The target, a nitroreductase from Actinomycetes: MSGPPAAARQFNRVAIRLAGHRWFPLWAVVHHRGRRSGTEYTTPVAVIATDSTFVIGLPWGRGTDWVRNVRAAGGCTVLWKGAAHECTEPTFVGKDVALAAANGMIRRVLERQDFSGGFLQLTHRPAP

The starting design, a 65-residue minibinder: SNEEDFKKKRKNPEGKELLKEFFKVADKDIAILKKKAAKGSKKAKKALNFYQYKRAEVYEAFIKQ

The two are predicted to dock like this:
């Protein structure tokens, strides 16, 4: 699975425990399936959530395995704040969409950081 | 719900310990990335920038208040 370097292995191990946790809104876990193997994978991601979308930063670009898997499937399940969200319509979007979705603190972080890899937007169903 | 209320009431101690572990391992991995970036690795430099940003994001959200 392409993504962060091996030097960040411990960071990623703990990050996946934080991602999707009920009290932790900053990160989510993308559940995706390898097209060849059918193997399920999980990938922790930074997320901006709105009522109808998730906007996910792509620090390693559009060509990573998880992005390719989500696009091939036309969707994925995203674990965010302790709940599973069925997501569709994966769409590449720019920083302007991410800024429009962000609120105060997250907007300040976005304005100060380089996000040249872009973003993936997913449509999710709101909780009933 | 009653289950969510109980979990909410208890989440601060569990979350506090998970955050302590997060910062400990993040600082260790960042230190490794700093050494590799100092040796000229562009890949490590990009990763360092990203993981320092992620650490700062968590710090601002949960520590700085």
């Amino acid at each position: 699975m392409s993504g962060p370097p091996a030097a960040a292995r411990q960071f990623n191990r703990v990050a996946i425990r934080l991602a999707g946790h009920r009290w932790f809104p900053l990160w989510a876990v993308v559940h995706h399936r390898g097209r060849r193997s059918g193997t399920e994978y999980t990938t922790p991601v930074a997320v901006i959530a709105t009522d109808s979308t998730f906007v996910i930063g792509l620090p390693w670009g559009r060509g990573t395995d998880w992005v390719r898997n989500v696009r091939a499937a036309g969707g994925c399940t995203v674990l965010w704040k302790g709940a599973a969200h069925e997501c569709t319509e994966p769409t590449f979007v720019g920083k302007d969409v991410a800024l429009a979705a962000a609120n105060g603190m997250i907007r300040r972080v976005l304005e100060r950081q380089d996000f040249s890899g872009g973003f993936l937007q997913l449509t999710h169903r709101p909780a009933p | 719900s009653n289950e969510e209320d109980f979990k909410k009431k208890r989440k601060n101690p569990e979350g506090k310990e998970l955050l302590k572990e997060f910062f400990k391992v993040a600082d260790k991995d960042i230190a490794i990335l700093k050494k590799k970036a100092a040796k000229g690795s562009k890949k490590a430099k990009k990763a360092l920038n990203f993981y320092q940003y992620k650490r700062a994001e968590v710090y601002e959200a949960f520590i700085k208040q």

The site ran along a target helix bearing A7, F11, V14 and L18, through the aromatic stretch from W23 to W27, and out to P59, W60, M105 and Q113. Much of this surface was nonpolar, and the three-helix binder lay across it with helices 2 and 3. All structures and binding effects described here were inferred by computation, not observed.

## Step 1: F22→A

Computed binding went down with F22→A in binder helix 2. The phenylalanine had nestled among target F11, V14, L18 and W27. The variant could not be placed reliably, but a methyl group probably left too much of that hydrophobic patch unfilled.

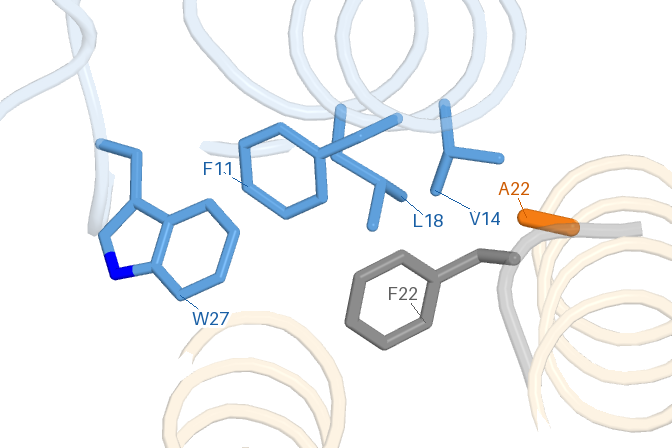
F22→A, with the old side chain gray, the new one orange, and target F11, V14, L18 and W27 blue. Here and below, any dashes link polar atoms that lie close in one sampled model; the description keeps to bonds found in a majority of the models.

## Step 2: V58→W

The helix 3 substitution V58→W underperformed in silico. Valine had rested against target F24 and W27. An indole may have been too bulky beside those rings, although no dependable model of the complex emerged.

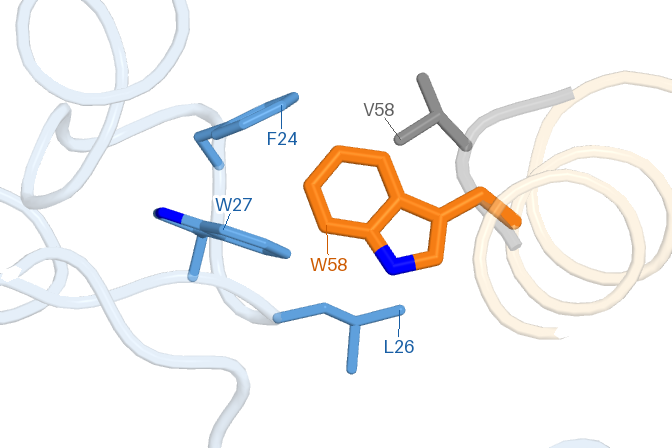
V58→W beside target F24, L26 and W27.

## Step 3: E4→W

In helix 1, E4→W left predicted binding about the same. Glutamate had made no consistent contact, whereas tryptophan reached target P25, and other binder residues picked up target W23 and L26. The extra contact brought no clear benefit, and the substitution was dropped.

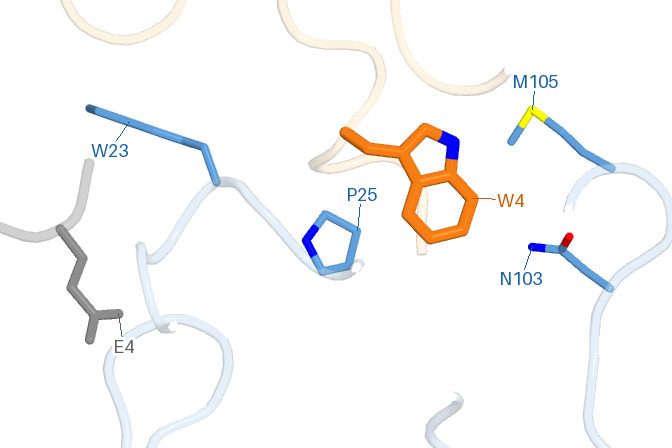
E4→W near target W23, P25 and M105, with the old binder overlaid on the new pose.

## Step 4: A26→T and E57→W

Together, A26→T and E57→W came out behind in the prediction. In helix 2, alanine had touched target F11; in helix 3, glutamate had lain against target L26 and hydrogen-bonded to W27. Crowding or loss of that bond could have been responsible, but the new arrangement was uncertain and neither substitution was tested alone.

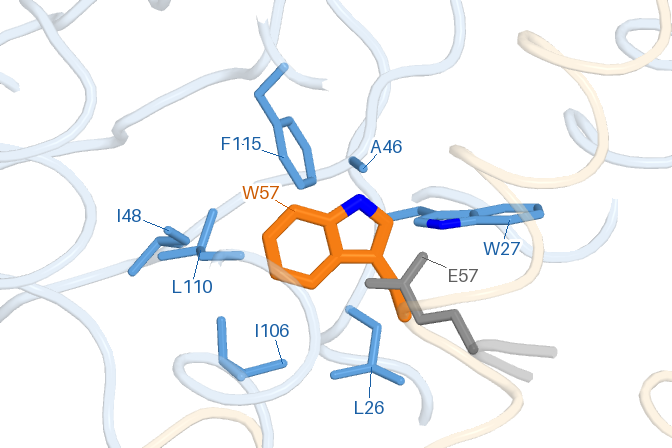
E57→W amid target L26, W27, A46 and L110.

## Step 5: Y51→I

Y51→I, in helix 3, made little computed difference and was not kept. Isoleucine retained target A8 and F11 but gave up P4, W60 and the hydrogen bond to N12. Nonpolar contact near target F11 apparently sufficed without the hydroxyl.

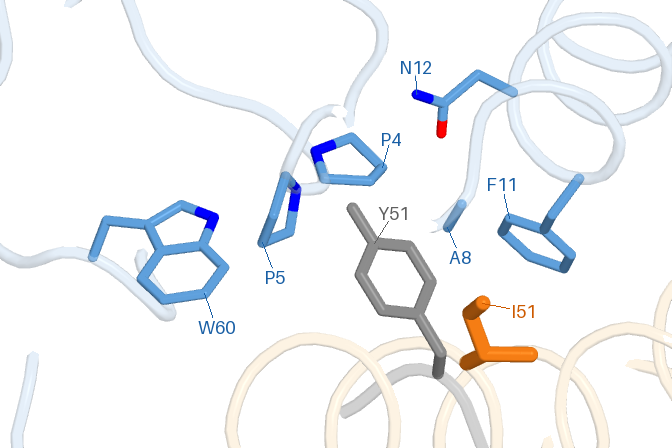
Y51→I with target P4, A8, F11, N12 and W60.

## Step 6: K9→F

K9→F was predicted to strengthen binding greatly, and the variant became the parent sequence. This helix 1 lysine had lacked a stable partner, while phenylalanine fitted against target L18, H21, W23 and F24. Binder D5, K8 and N12 also closed around target W23. Burying a ring in this largely aromatic cluster probably anchored helix 1 to the target.

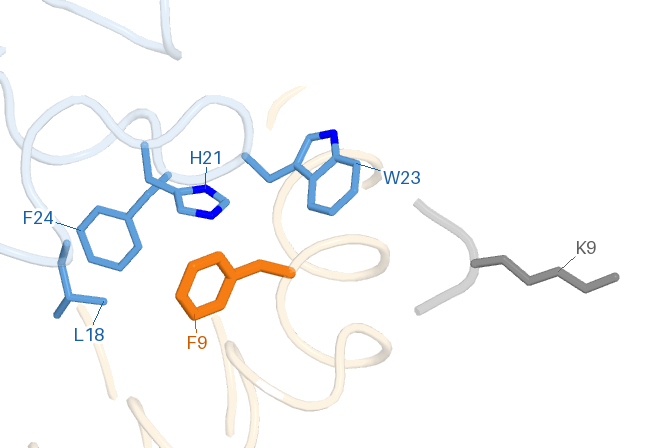
K9→F among target L18, H21, W23 and F24, with the old binder overlaid on the new pose.

## Step 7: F6→W

Computed binding fell sharply with F6→W, a turn away in helix 1. Phenylalanine had covered target P25 and L26; tryptophan kept P25 but traded L26 for M105. The larger ring may have disturbed the seating of the helix, though the contacts hardly explained so large a drop.

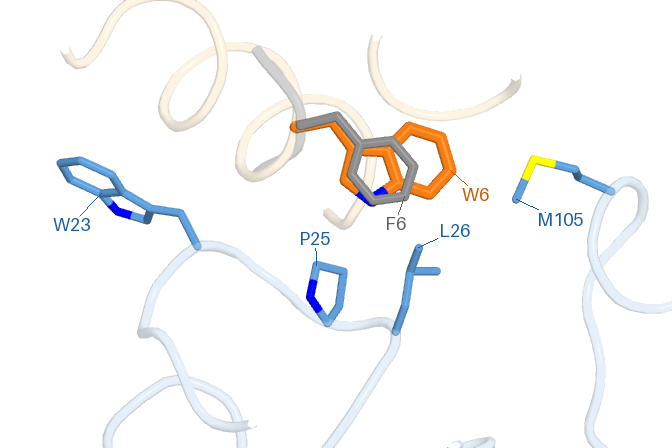
F6→W beside target W23, P25, L26 and M105.

## Step 8: N12→V

N12→V, in the loop after binder helix 1, finished level in the prediction and was set aside. Both side chains leaned on target W23, suggesting that this contact gained little from being more hydrophobic.

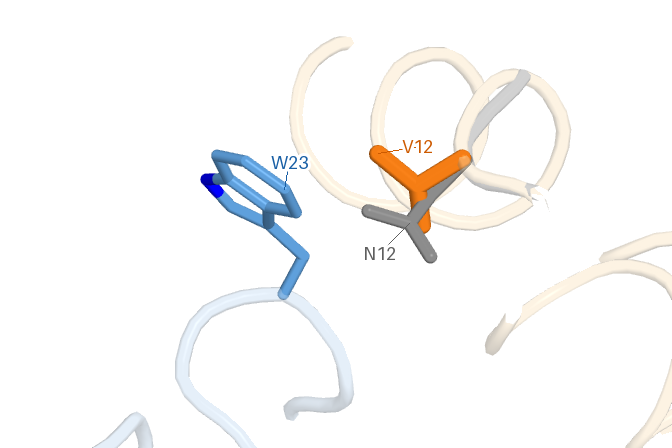
N12→V next to target W23.

## Step 9: E21→D

Predicted binding held steady with E21→D in helix 2, leaving the parent sequence unchanged. The shorter acid lost touch with target V14 but preserved the salt bridge to R17, perhaps the more useful of the two interactions.

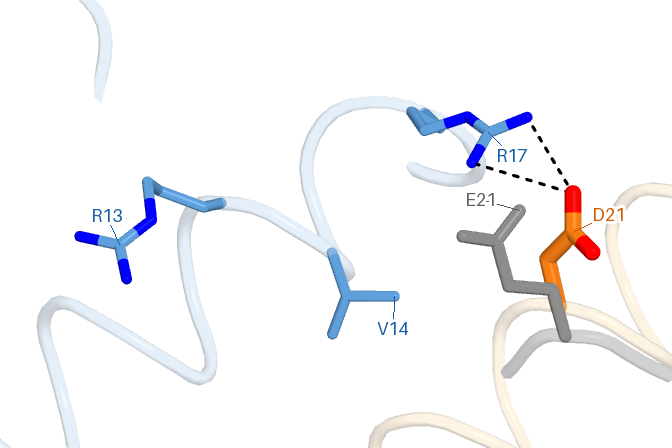
E21→D with target R13, V14 and R17.

## Step 10: K43→E and F62→R

The helix 3 pair K43→E and F62→R was expected to hurt binding. Lysine had lain against target P5, which glutamate only grazed, and arginine found no lasting partner where phenylalanine had met target F24. Losing that aromatic contact was a plausible cause, but the two effects were not separated.

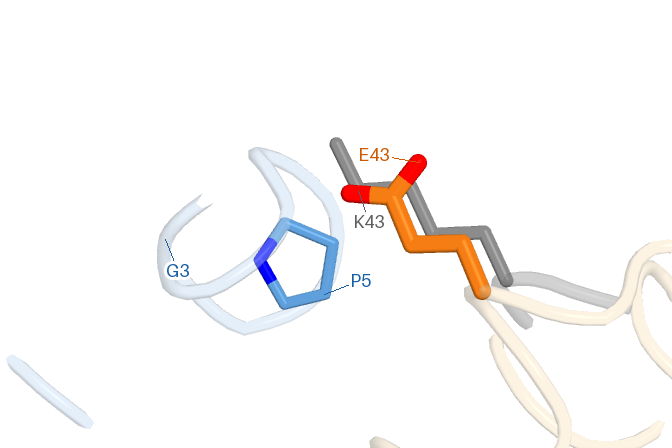
K43→E near target G3 and P5.

## Step 11: K8→Y

With K8→Y in helix 1, the design underperformed the parent sequence in silico. Lysine and tyrosine both sat against target W23 and no other contact changed, so the contacts offered no explanation.

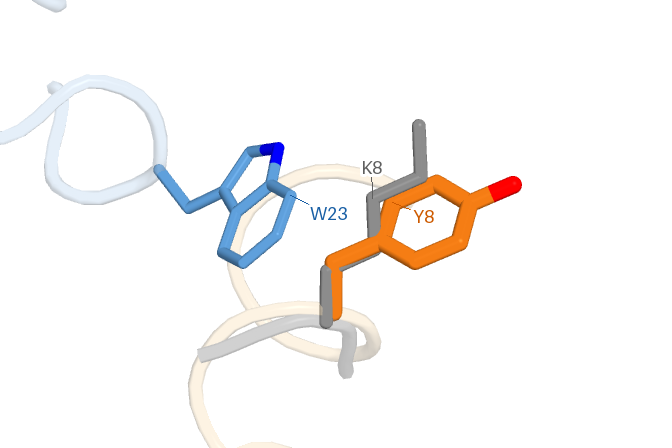
K8→Y alongside target W23.

## Step 12: D29→L

Computed binding went up with D29→L in helix 2, which joined K9→F in the parent sequence. Aspartate had touched target A7, A8, Q10 and F11, hydrogen-bonding to the backbone of the last two. Leucine kept A7, A8 and F11 without those bonds, and binder V25 gained target F11. This mostly nonpolar spot probably suited leucine better than a carboxylate, which is costly to strip of water.

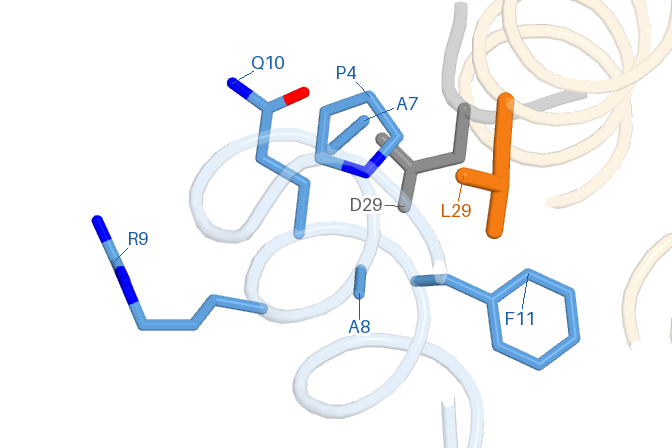
D29→L against target A7, A8, Q10 and F11.

## Step 13: L29→F

At the same position, L29→F was predicted to weaken binding. The ring met the same target residues, A7, A8 and F11, while binder F50 lost target W60. Hydrophobicity alone seemed insufficient, and the smaller, branched leucine may simply have fitted better.

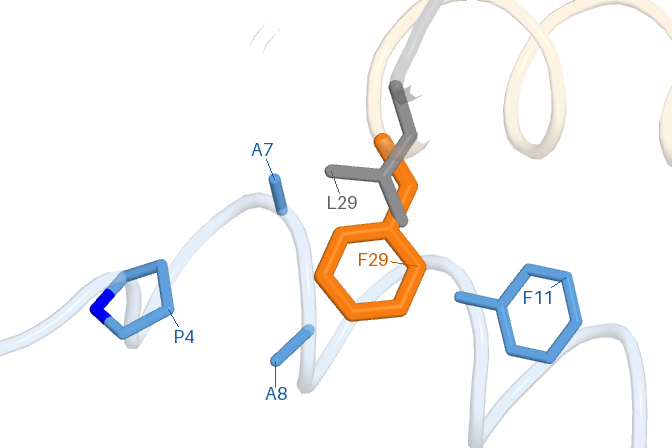
L29→F with target P4, A7, A8 and F11.

## Step 14: Y53→N and A61→K

Y53→N and A61→K, both in helix 3, came out ahead in the prediction and were carried forward. Tyrosine had spanned target V109, L110, Q113 and F115, of which asparagine kept only Q113. Alanine had rested on target M105, whereas lysine merely brushed M105 and L26. Binder K46 gained a hydrogen bond to the backbone of target P59. The helix may have settled more comfortably, but the thinner contacts gave no clear reason, and neither substitution could be credited alone.

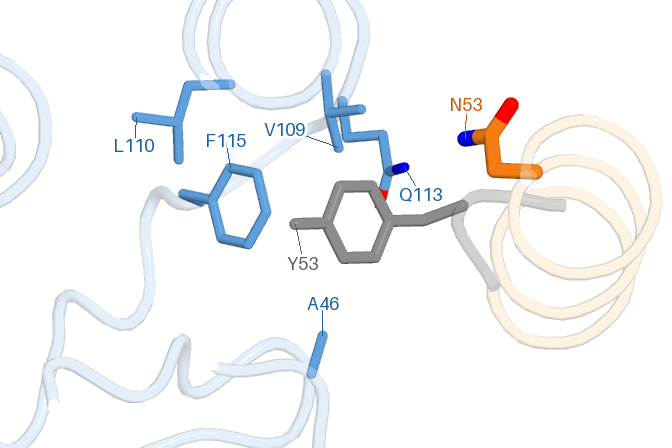
Y53→N near target V109, L110, Q113 and F115.

## Step 15: K43→G

K43→G had no appreciable effect on computed binding and was not retained. By now this helix 3 lysine made no regular contact with the target, and neither did glycine.

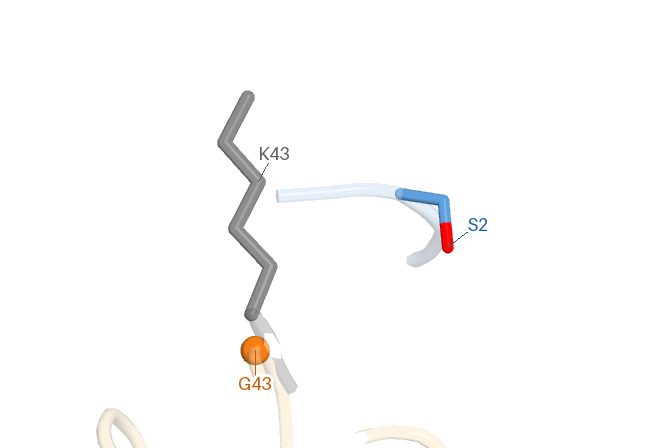
K43→G with target S2.

## Step 16: F6→I

F6→I roughly matched the parent sequence in silico, so phenylalanine stayed. Isoleucine held target P25 but lost L26, which binder K61 and F62 picked up. Set beside step 7, this suggested that the position tolerated a smaller hydrophobic side chain much better than a larger one.

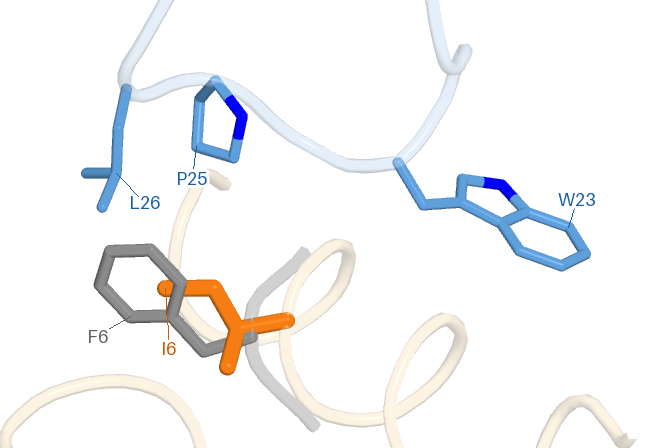
F6→I beside target W23, P25 and L26.

## The final design

The best design carried K9→F, D29→L, Y53→N and A61→K, and far outperformed the start in silico, with a confidently modelled interface.

Its sequence: SNEEDFKKFRKNPEGKELLKEFFKVADKLIAILKKKAAKGSKKAKKALNFYQNKRAEVYEKFIKQ

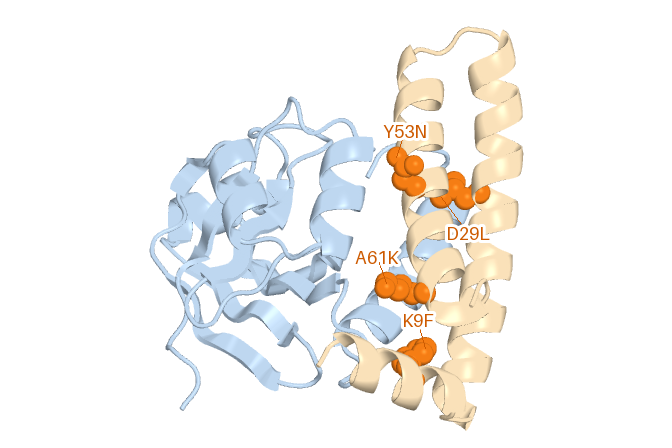
The final complex, with the target pale blue, the binder pale orange and side chains differing from the start as orange spheres.

## What the target wants

The predictions favored well-fitted hydrophobic side chains across all three binder helices: phenylalanine at 9 against target L18, H21, W23 and F24; phenylalanine at 22 against target F11, V14, L18 and W27; and leucine at 29 against target A7, A8 and F11. They preferred valine to tryptophan at binder position 58 and accepted phenylalanine or isoleucine at 6. Paired substitutions gave less direct support to binder N53 with K61, and to keeping A26, E57 and F62. Binder positions 4, 12, 21, 43 and 51 each tolerated a replacement.

The predictions argued against trimming binder F22 to alanine, leaving an acid at 29, or adding aromatic bulk indiscriminately. Tryptophan at 6 or 58, tyrosine at 8 and phenylalanine at 29 all lowered computed binding, whereas the ring at 9 raised it where a cluster of target side chains could receive it.